Side-chain changes in a minibinder against an oyster AP complex sigma subunit

The target was the sigma subunit of an AP complex from oysters (Ostreidae), a small component of the adaptors that sort cargo into transport vesicles. The binding site combined a largely helical surface, carrying both hydrophobic and charged side chains, with a neighbouring strand and its surrounding loops.

The target sequence: MIHFLMIVSSAGKPRISRFFSHQTEQIKTQTAVINLCQRDGKKEGFVSYKDMTVVYKLYSSLYFLAGVSQDENELAVFELFQNLVETLNTYFGKVTEVDILFNMDRVYMIIDEMIIDGHIAETCSNRTLVPILLMDAAK

The starting design, a helical minibinder of 90 residues: SEEEAELIRELVRNAKRSLREGIVGLDRMARRETDPEKRLDILYAIFKMQRALARFEANPDGYIGPGQLSAEERRRRFEAFADSWLRANP

Structure prediction before any mutation:
């Protein structure tokens, strides 16, 4: 199970935080996992947090973090990050931190197509974007 | 910082406005659509935006809490929404 997904600036500022399981203190969890990944200091890797593994990877200037149950396939999480980045790049064209901040509704909708109730659901970029492209056409 | 927190709150308000406007536009598009399969795609987009809007309304500080529905429960709720919409728009 994926318990959360976060997109974080290179300076450690959270830009997107999506939780798929109940956390008693989401802000503390967010702060703790960001600090752990920054102290690890690699472009990608794993850190332990409570009963979870935190998977992280740097894409350009954005860190992607996911907290997963120990039975989750960590390679599938890296593939999810790749698919998410590809989807964001398809929609925004070389996605930036500013794109994420000023379009957080689109970003959360993309995440919610790809991950349903903490499980990887849709990995195809063109199917993931259908609701958002319909909204853009309706304006 | 407090300035950054206020910026995030403003961006959440803008996201909610964008979703509300999108829902209105999609409803108009669905009323005009004659292809049943395309109409269901539009109704699904409305359903997704209503759920996203509700999550932003519950989380004005910019992070989004857990979904409470399984994939099966989401499908069941979408079907109920679509049936209700189609009855109101024969």
């Amino acid at each position: 199970m994926i318990h959360f997904l976060m997109i974080v600036s290179s300076a450690g500022k959270p830009r997107i935080s999506r939780f798929f399981s109940h956390q008693t203190e989401q802000i503390k969890t967010q702060t703790a996992v960001i600090n752990l990944c920054q102290r690890d200091g690699k472009k990608e890797g794993f850190v332990s947090y409570k009963d979870m593994t935190v998977v992280y990877k740097l894409y350009s200037s954005l860190y992607f973090l996911a907290g997963v149950s120990q039975d989750e396939n960590e390679l599938a999480v890296f593939e999810l990050f790749q698919n998410l980045v590809e989807t964001l790049n398809t929609y925004f064209g070389k996605v930036t931190e500013v794109d994420i901040l000023f379009n957080m509704d689109r970003v959360y909708m993309i995440i919610d197509e790809m991950i349903i109730d903490g499980h990887i659901a849709e990995t195809c970029s063109n199917r993931t974007l259908v609701p958002i492209l319909l909204m853009d056409a309706a304006k | 910082s407090e300035e950054e927190a206020e910026l995030i709150r403003e961006l959440v308000r803008n996201a909610k406005r964008s979703l509300r406007e999108g829902i209105v536009g999609l409803d108009r598009m669905a009323r005009r659509e004659t292809d049943p399969e395309k109409r269901l795609d539009i109704l699904y987009a409305i359903f997704k935006m209503q759920r996203a809007l509700a999550r932003f309304e519950a989380n004005p500080d910019g992070y989004i809490g857990p979904g409470q529905l399984s994939a099966e429960e989401r499908r069941r709720r979408f079907e109920a929404f679509a049936d209700s919409w189609l009855r109101a728009n024969p």

All structures and binding effects here were predicted by computation, and none was measured in an experiment.

The binder's first helix ran past target residues Leu101 to Arg106 and on towards Leu134 and Ala138. Its second helix faced the target's Tyr108, Met109 and Glu113, and the loop that followed lay along the target strand at Ser17 to Phe19. Every change was made in the binder, and each mutant was compared with the parent, meaning the best design up to that point.

The first mutant changed Ile64 to Tyr, and predicted binding stayed about the same. This loop residue formed backbone hydrogen bonds with the target's Ser17 and Phe19 while resting against Arg18 and Tyr108. Tyrosine kept all of that, as might be expected where much of the interaction runs through the main chain. The starting design remained the parent.

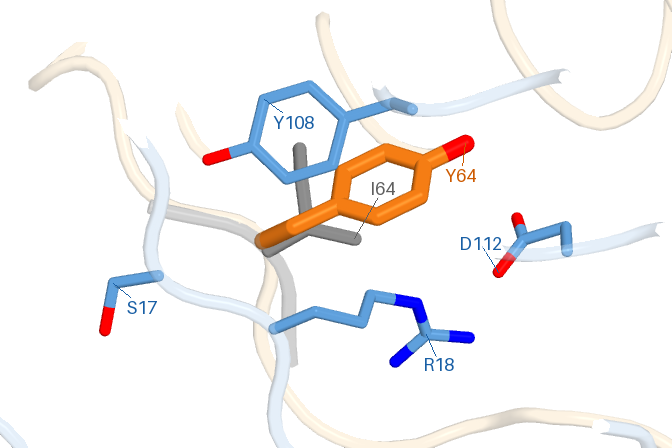
Ile64 to Tyr, with the old side chain in gray, the new one in orange, and target residues Ser17, Arg18, Tyr108 and Asp112 in blue. The close-ups each come from a single predicted structure, whose polar contacts are dashed; the text goes by what most predictions agree on, which may be fewer bonds.

Phe56 to Arg, in the second helix, was predicted to impair binding. The phenyl ring had packed against the target's Met104, Asp105 and Tyr108, whereas arginine only grazed them, and the binder's first helix also lost contacts with this patch. The spot seemed to suit a hydrophobic ring better than a flexible, charged chain, despite the nearby aspartate. Phenylalanine stayed.

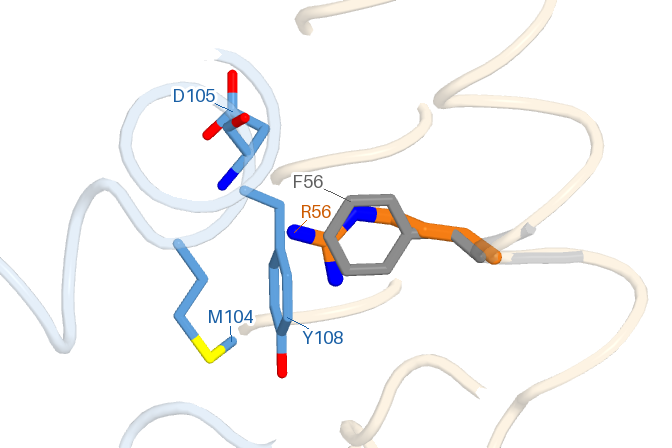
Phe56 to Arg, beside target residues Met104, Asp105 and Tyr108.

Lys48 to Arg, in the same helix, was predicted to improve binding. Both residues formed a salt bridge with the target's Glu113, so the gain did not come from a new charge pair. Elsewhere, binder Asp41 came to rest on target Val130, and binder Tyr63 on target Tyr108, which suggested that the surrounding interface had settled more favorably. This mutant became the parent.

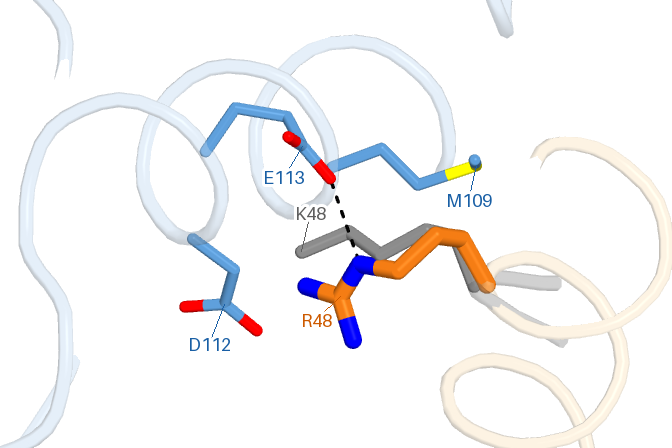
Lys48 to Arg, with target residues Met109, Asp112 and Glu113.

The next mutant combined Ala15 to His, Gly65 to Thr and Ser70 to Tyr, and the prediction was impaired binding. In the first helix, alanine had sat against target Asp105, while histidine reached Tyr108 and Met109, and the binder shifted on its site. In the loop, threonine lost the backbone hydrogen bond that glycine had made to target Arg18, and tyrosine found no lasting partner. This mutant alone could not apportion the damage, and it was set aside.

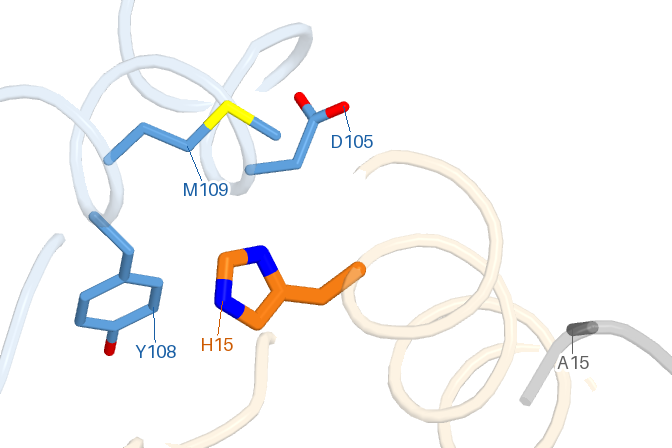
Ala15 to His near target Asp105, Tyr108 and Met109, with the old binder laid onto the new pose.

Together, Ser18 to Glu, Tyr44 to Trp and Gln68 to Lys were predicted to impair binding severely. Glutamate, in the first helix, replaced hydrogen bonds to the target's Arg106 and Lys139 with salt bridges, but brought its negative charge close to Asp105. Tryptophan, in the second helix, gave up tyrosine's hydrogen bond to target Glu113 and its packing against Pro131. In the loop, glutamine had lain against target Phe20 and Ile116 and bonded to the backbone of Ile115 and Asp117, and lysine kept none of this. The parent was retained.

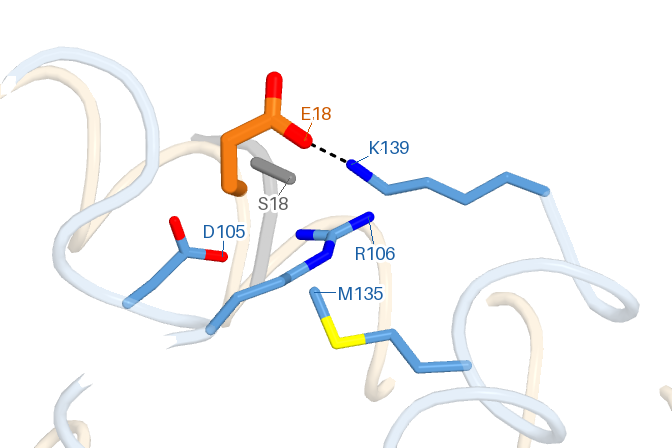
Ser18 to Glu, among target residues Asp105, Arg106, Met135 and Lys139.

Ala15 to His then appeared alone, and it was predicted to impair binding greatly. Histidine touched more of the target than alanine had, bonding to the backbone of Asp105 and reaching Tyr108 and Met109. However, the binder shifted again, separating its Glu4 from target Arg15 and its Leu11 from target Leu101. The likely explanation was that the ring could not fit without displacing the helix, so the extra local contact came at the expense of the wider interface. Alanine was kept.

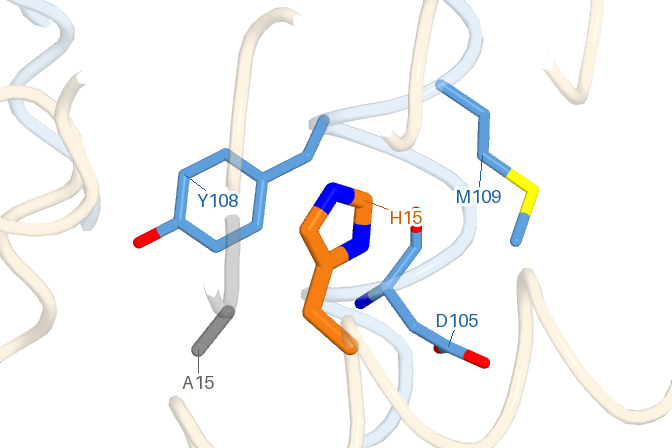
Ala15 to His as a single change, with target Asp105, Tyr108 and Met109 and the old binder superimposed on the new pose.

For Leu11 to Gln, one turn earlier in that helix, the prediction was improved binding. Glutamine lay against the same target residues as leucine: Leu101, Phe102 and Met104. Nearby, binder Leu7 gained contact with target Leu101, although binder Tyr63 lost its hold on target Tyr108 and Asp112. Glutamine can pack with its methylene groups while leaving its amide in water, but the contacts did not clearly explain the gain. The change was carried forward alongside Arg48.

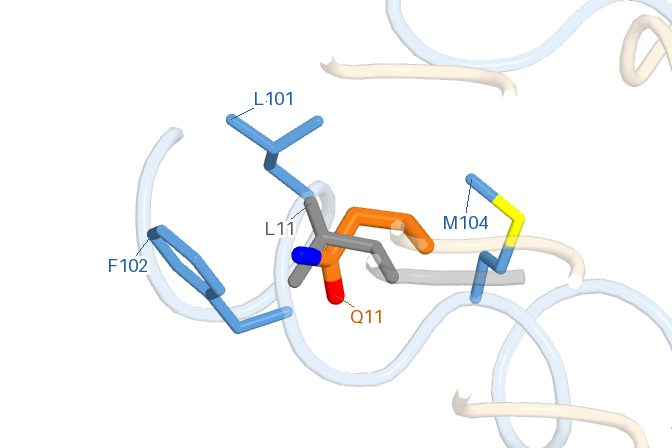
Leu11 to Gln, against target residues Leu101, Phe102 and Met104.

A mutant carrying Glu4 to Asp, Ala52 to Met and Arg55 to Leu was predicted to improve binding. At position 4, the salt bridge moved from target Lys13 to Arg15. In the second helix, alanine had touched only target Met109, while methionine spread across Tyr108, Met109 and Asp112. Leucine made little contact, but it removed a positive charge from beside target Arg18. Binder Arg48 also gained contacts with target Met109 and Asp112. Fuller packing and less repulsion were both plausible reasons, though no change was tested separately. All three entered the parent.

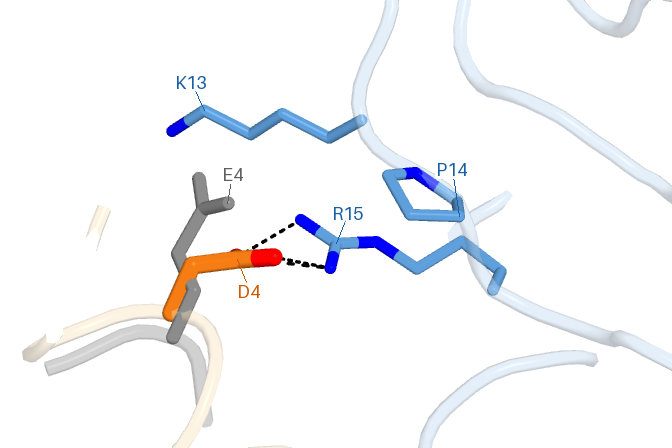
Glu4 to Asp, with target residues Lys13, Pro14 and Arg15.

Leu69 to Val left predicted binding essentially unchanged. Either side chain merely brushed the target's Ile116 and Asp117, so shortening this loop residue probably removed little of value. The parent stayed as it was.

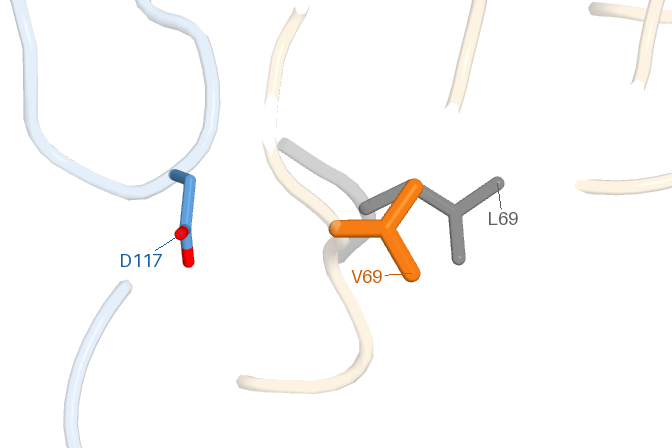
Leu69 to Val, near target residue Asp117.

Ser18 to Glu, now on its own, made no appreciable difference to predicted binding. In this parent, serine formed a hydrogen bond with target Asp105. Glutamate instead made salt bridges with target Arg106 and Lys139 while sitting near that aspartate, so attraction and repulsion may have cancelled. The change was not kept. It pointed towards Trp44 or Lys68 as the trouble in the earlier triple mutant, although the parent had changed since then.

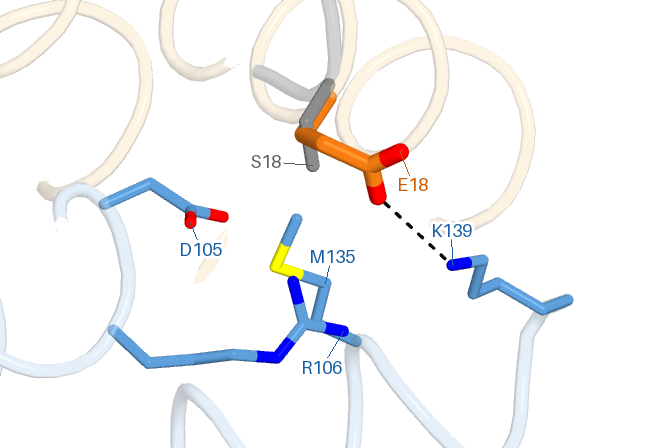
Ser18 to Glu as a single change, with target Asp105, Arg106, Met135 and Lys139.

With Leu69 to Arg, binding was predicted to be much like the parent's. Arginine remained at the fringe of target Ile116 and Asp117 and formed no salt bridge with the aspartate. Position 69 thus appeared too peripheral for size or charge to matter much, and leucine stayed.

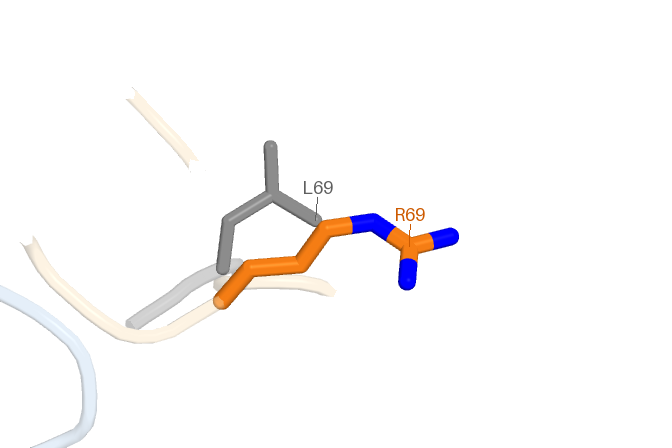
Leu69 to Arg, with no target residue close enough to be drawn.

Changing Gln11 to Tyr was predicted to impair binding. The ring still met the target's Leu101, Phe102 and Met104, but binder Leu7 came away from target Leu101, and binder Arg48 from target Met109 and Asp112. A bulkier residue may have disturbed how its neighbours sat, which would also fit glutamine's advantage over the branched leucine. The parent kept Gln11.

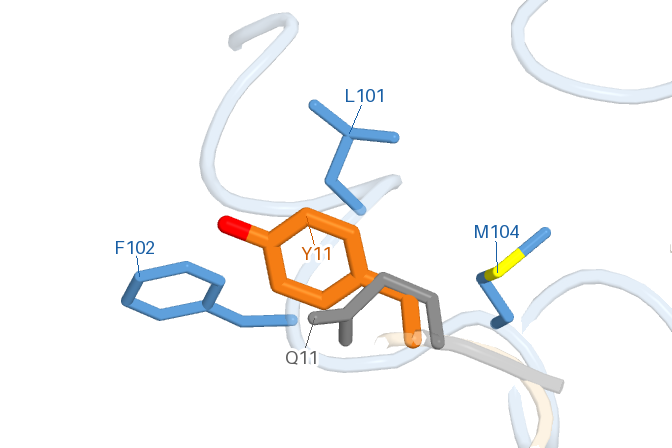
Gln11 to Tyr, against target residues Leu101, Phe102 and Met104.

Impaired binding was also the prediction for Gln11 to Leu, Ile64 to Val and Gly65 to Pro together. Leucine kept the same target partners, but binder Leu7 again lost target Leu101. Valine still packed against target Arg18 and Tyr108, and proline gained a backbone hydrogen bond to Arg18, yet the main-chain pairing with target Ser17 and Phe19 disappeared. Proline's rigid backbone may have strained the loop, although the mutant also reversed a favorable change at position 11. None of the three was adopted.

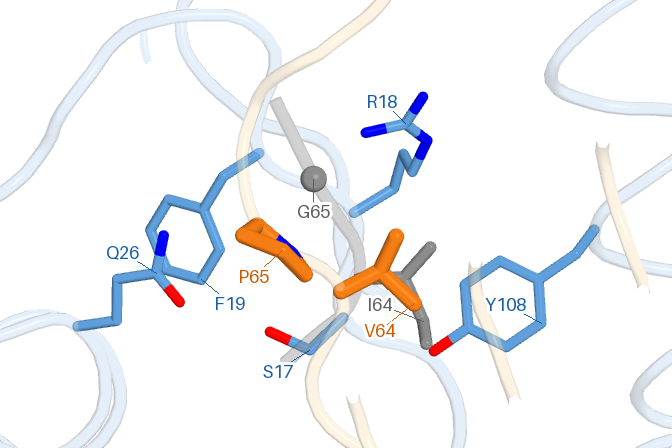
Ile64 to Val and Gly65 to Pro, with target Ser17, Arg18, Phe19, Gln26 and Tyr108.

Leu26 to Thr, late in the first helix, had little effect on predicted binding. Leucine had packed against the target's Leu134, Met135 and Ala138, which the smaller, more polar threonine hardly reached. That packing apparently contributed less than its hydrophobic character would suggest. The parent was unchanged.

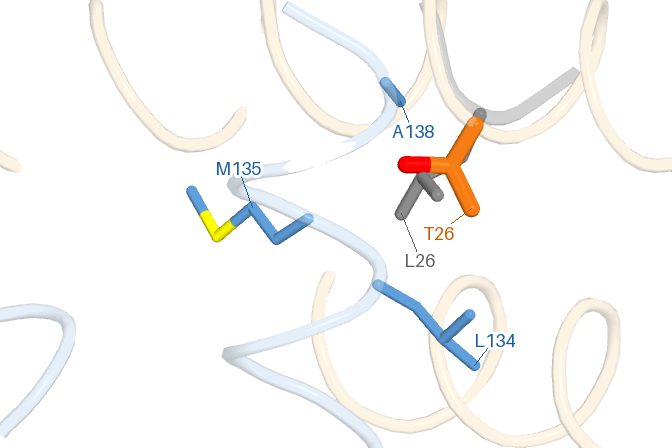
Leu26 to Thr, beside target residues Leu134, Met135 and Ala138.

Arg48 to Met was predicted to bind about as well as the parent. Arginine had made a salt bridge with target Glu113, bonded to the backbone of Met109 and packed against both of those residues and Asp112. Methionine kept only the packing on Met109. The salt bridge therefore seemed dispensable, perhaps because a neutral chain costs less to remove from water. Arginine remained in place.

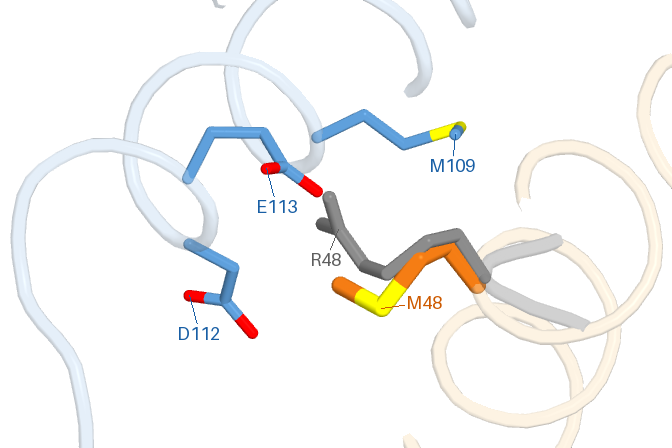
Arg48 to Met, with target residues Met109, Asp112 and Glu113.

Three changes in the second helix, Ile42 to Val, Arg48 to Asp and Phe56 to Tyr, were predicted to impair binding sharply. Valine preserved the contact with target Leu134. Aspartate lost arginine's interactions and placed a negative charge beside target Glu113, while tyrosine lost the packing on target Met104 and Asp105 and only skimmed Tyr108. Since methionine had been tolerated at 48, charge repulsion or the displaced ring seemed likelier causes than the missing salt bridge alone. The mutant was dropped.

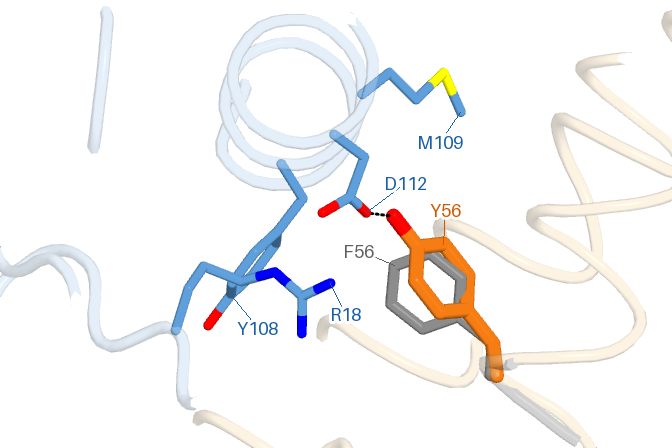
Phe56 to Tyr near target Arg18, Tyr108, Met109 and Asp112, with the old binder laid onto the new pose.

Combining Ile8 to Glu, Gly65 to Gln and Gln68 to Trp was predicted to impair binding. Glutamate, in the first helix, lost isoleucine's contact with target Met104, while the new glutamine gained hydrogen bonds with target Arg18 and Gln26. Tryptophan rested on target His22, abandoning the packing on Phe20 and Ile116 and the hydrogen bonds to Asp112 and the backbone of Ile115 and Asp117. The losses presumably outweighed the gains, and the parent stood.

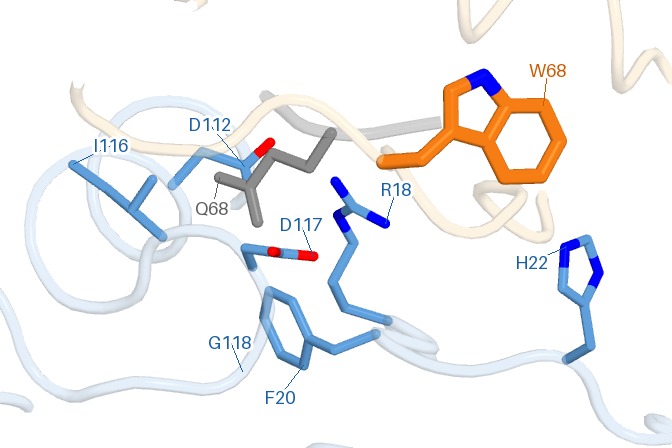
Gln68 to Trp, with target residues including Phe20, His22, Asp112, Ile116 and Asp117.

The best design overall carried Glu4 to Asp, Leu11 to Gln, Lys48 to Arg, Ala52 to Met and Arg55 to Leu. It was predicted to bind far better than the starting design, and its interface was modelled with confidence.

Its sequence: SEEDAELIREQVRNAKRSLREGIVGLDRMARRETDPEKRLDILYAIFRMQRMLALFEANPDGYIGPGQLSAEERRRRFEAFADSWLRANP

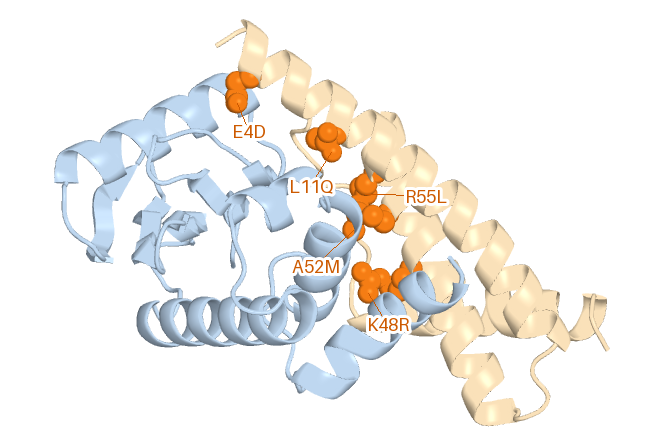
The final complex, with the target in pale blue, the binder in pale orange and the side chains that differ from the start as orange spheres.

Taken together, the predictions favored close packing along the target from Leu101 to Glu113. On the binder, that meant a small alanine at 15, phenylalanine at 56, and glutamine over leucine or tyrosine at 11. Position 48 did better with arginine than lysine, and methionine served about as well as arginine. Asp4, Met52 and Leu55 were favored as a set, which filled the space by target Tyr108 and removed a like charge near target Arg18. In the binder loop, the favored designs kept the backbone of residue 64 paired with the target strand, with glycine at 65 and a hydrogen-bonding glutamine at 68, though that evidence came from combined changes.

Binder positions 18, 26 and 69 tolerated the single changes tried, as did the side chain at 64. The predictions argued against the bulk of histidine at 15 and against arginine at 56. Less directly, they also disfavored an acid at 48 facing target Glu113, and loop changes that gave up hydrogen bonds to the target's backbone.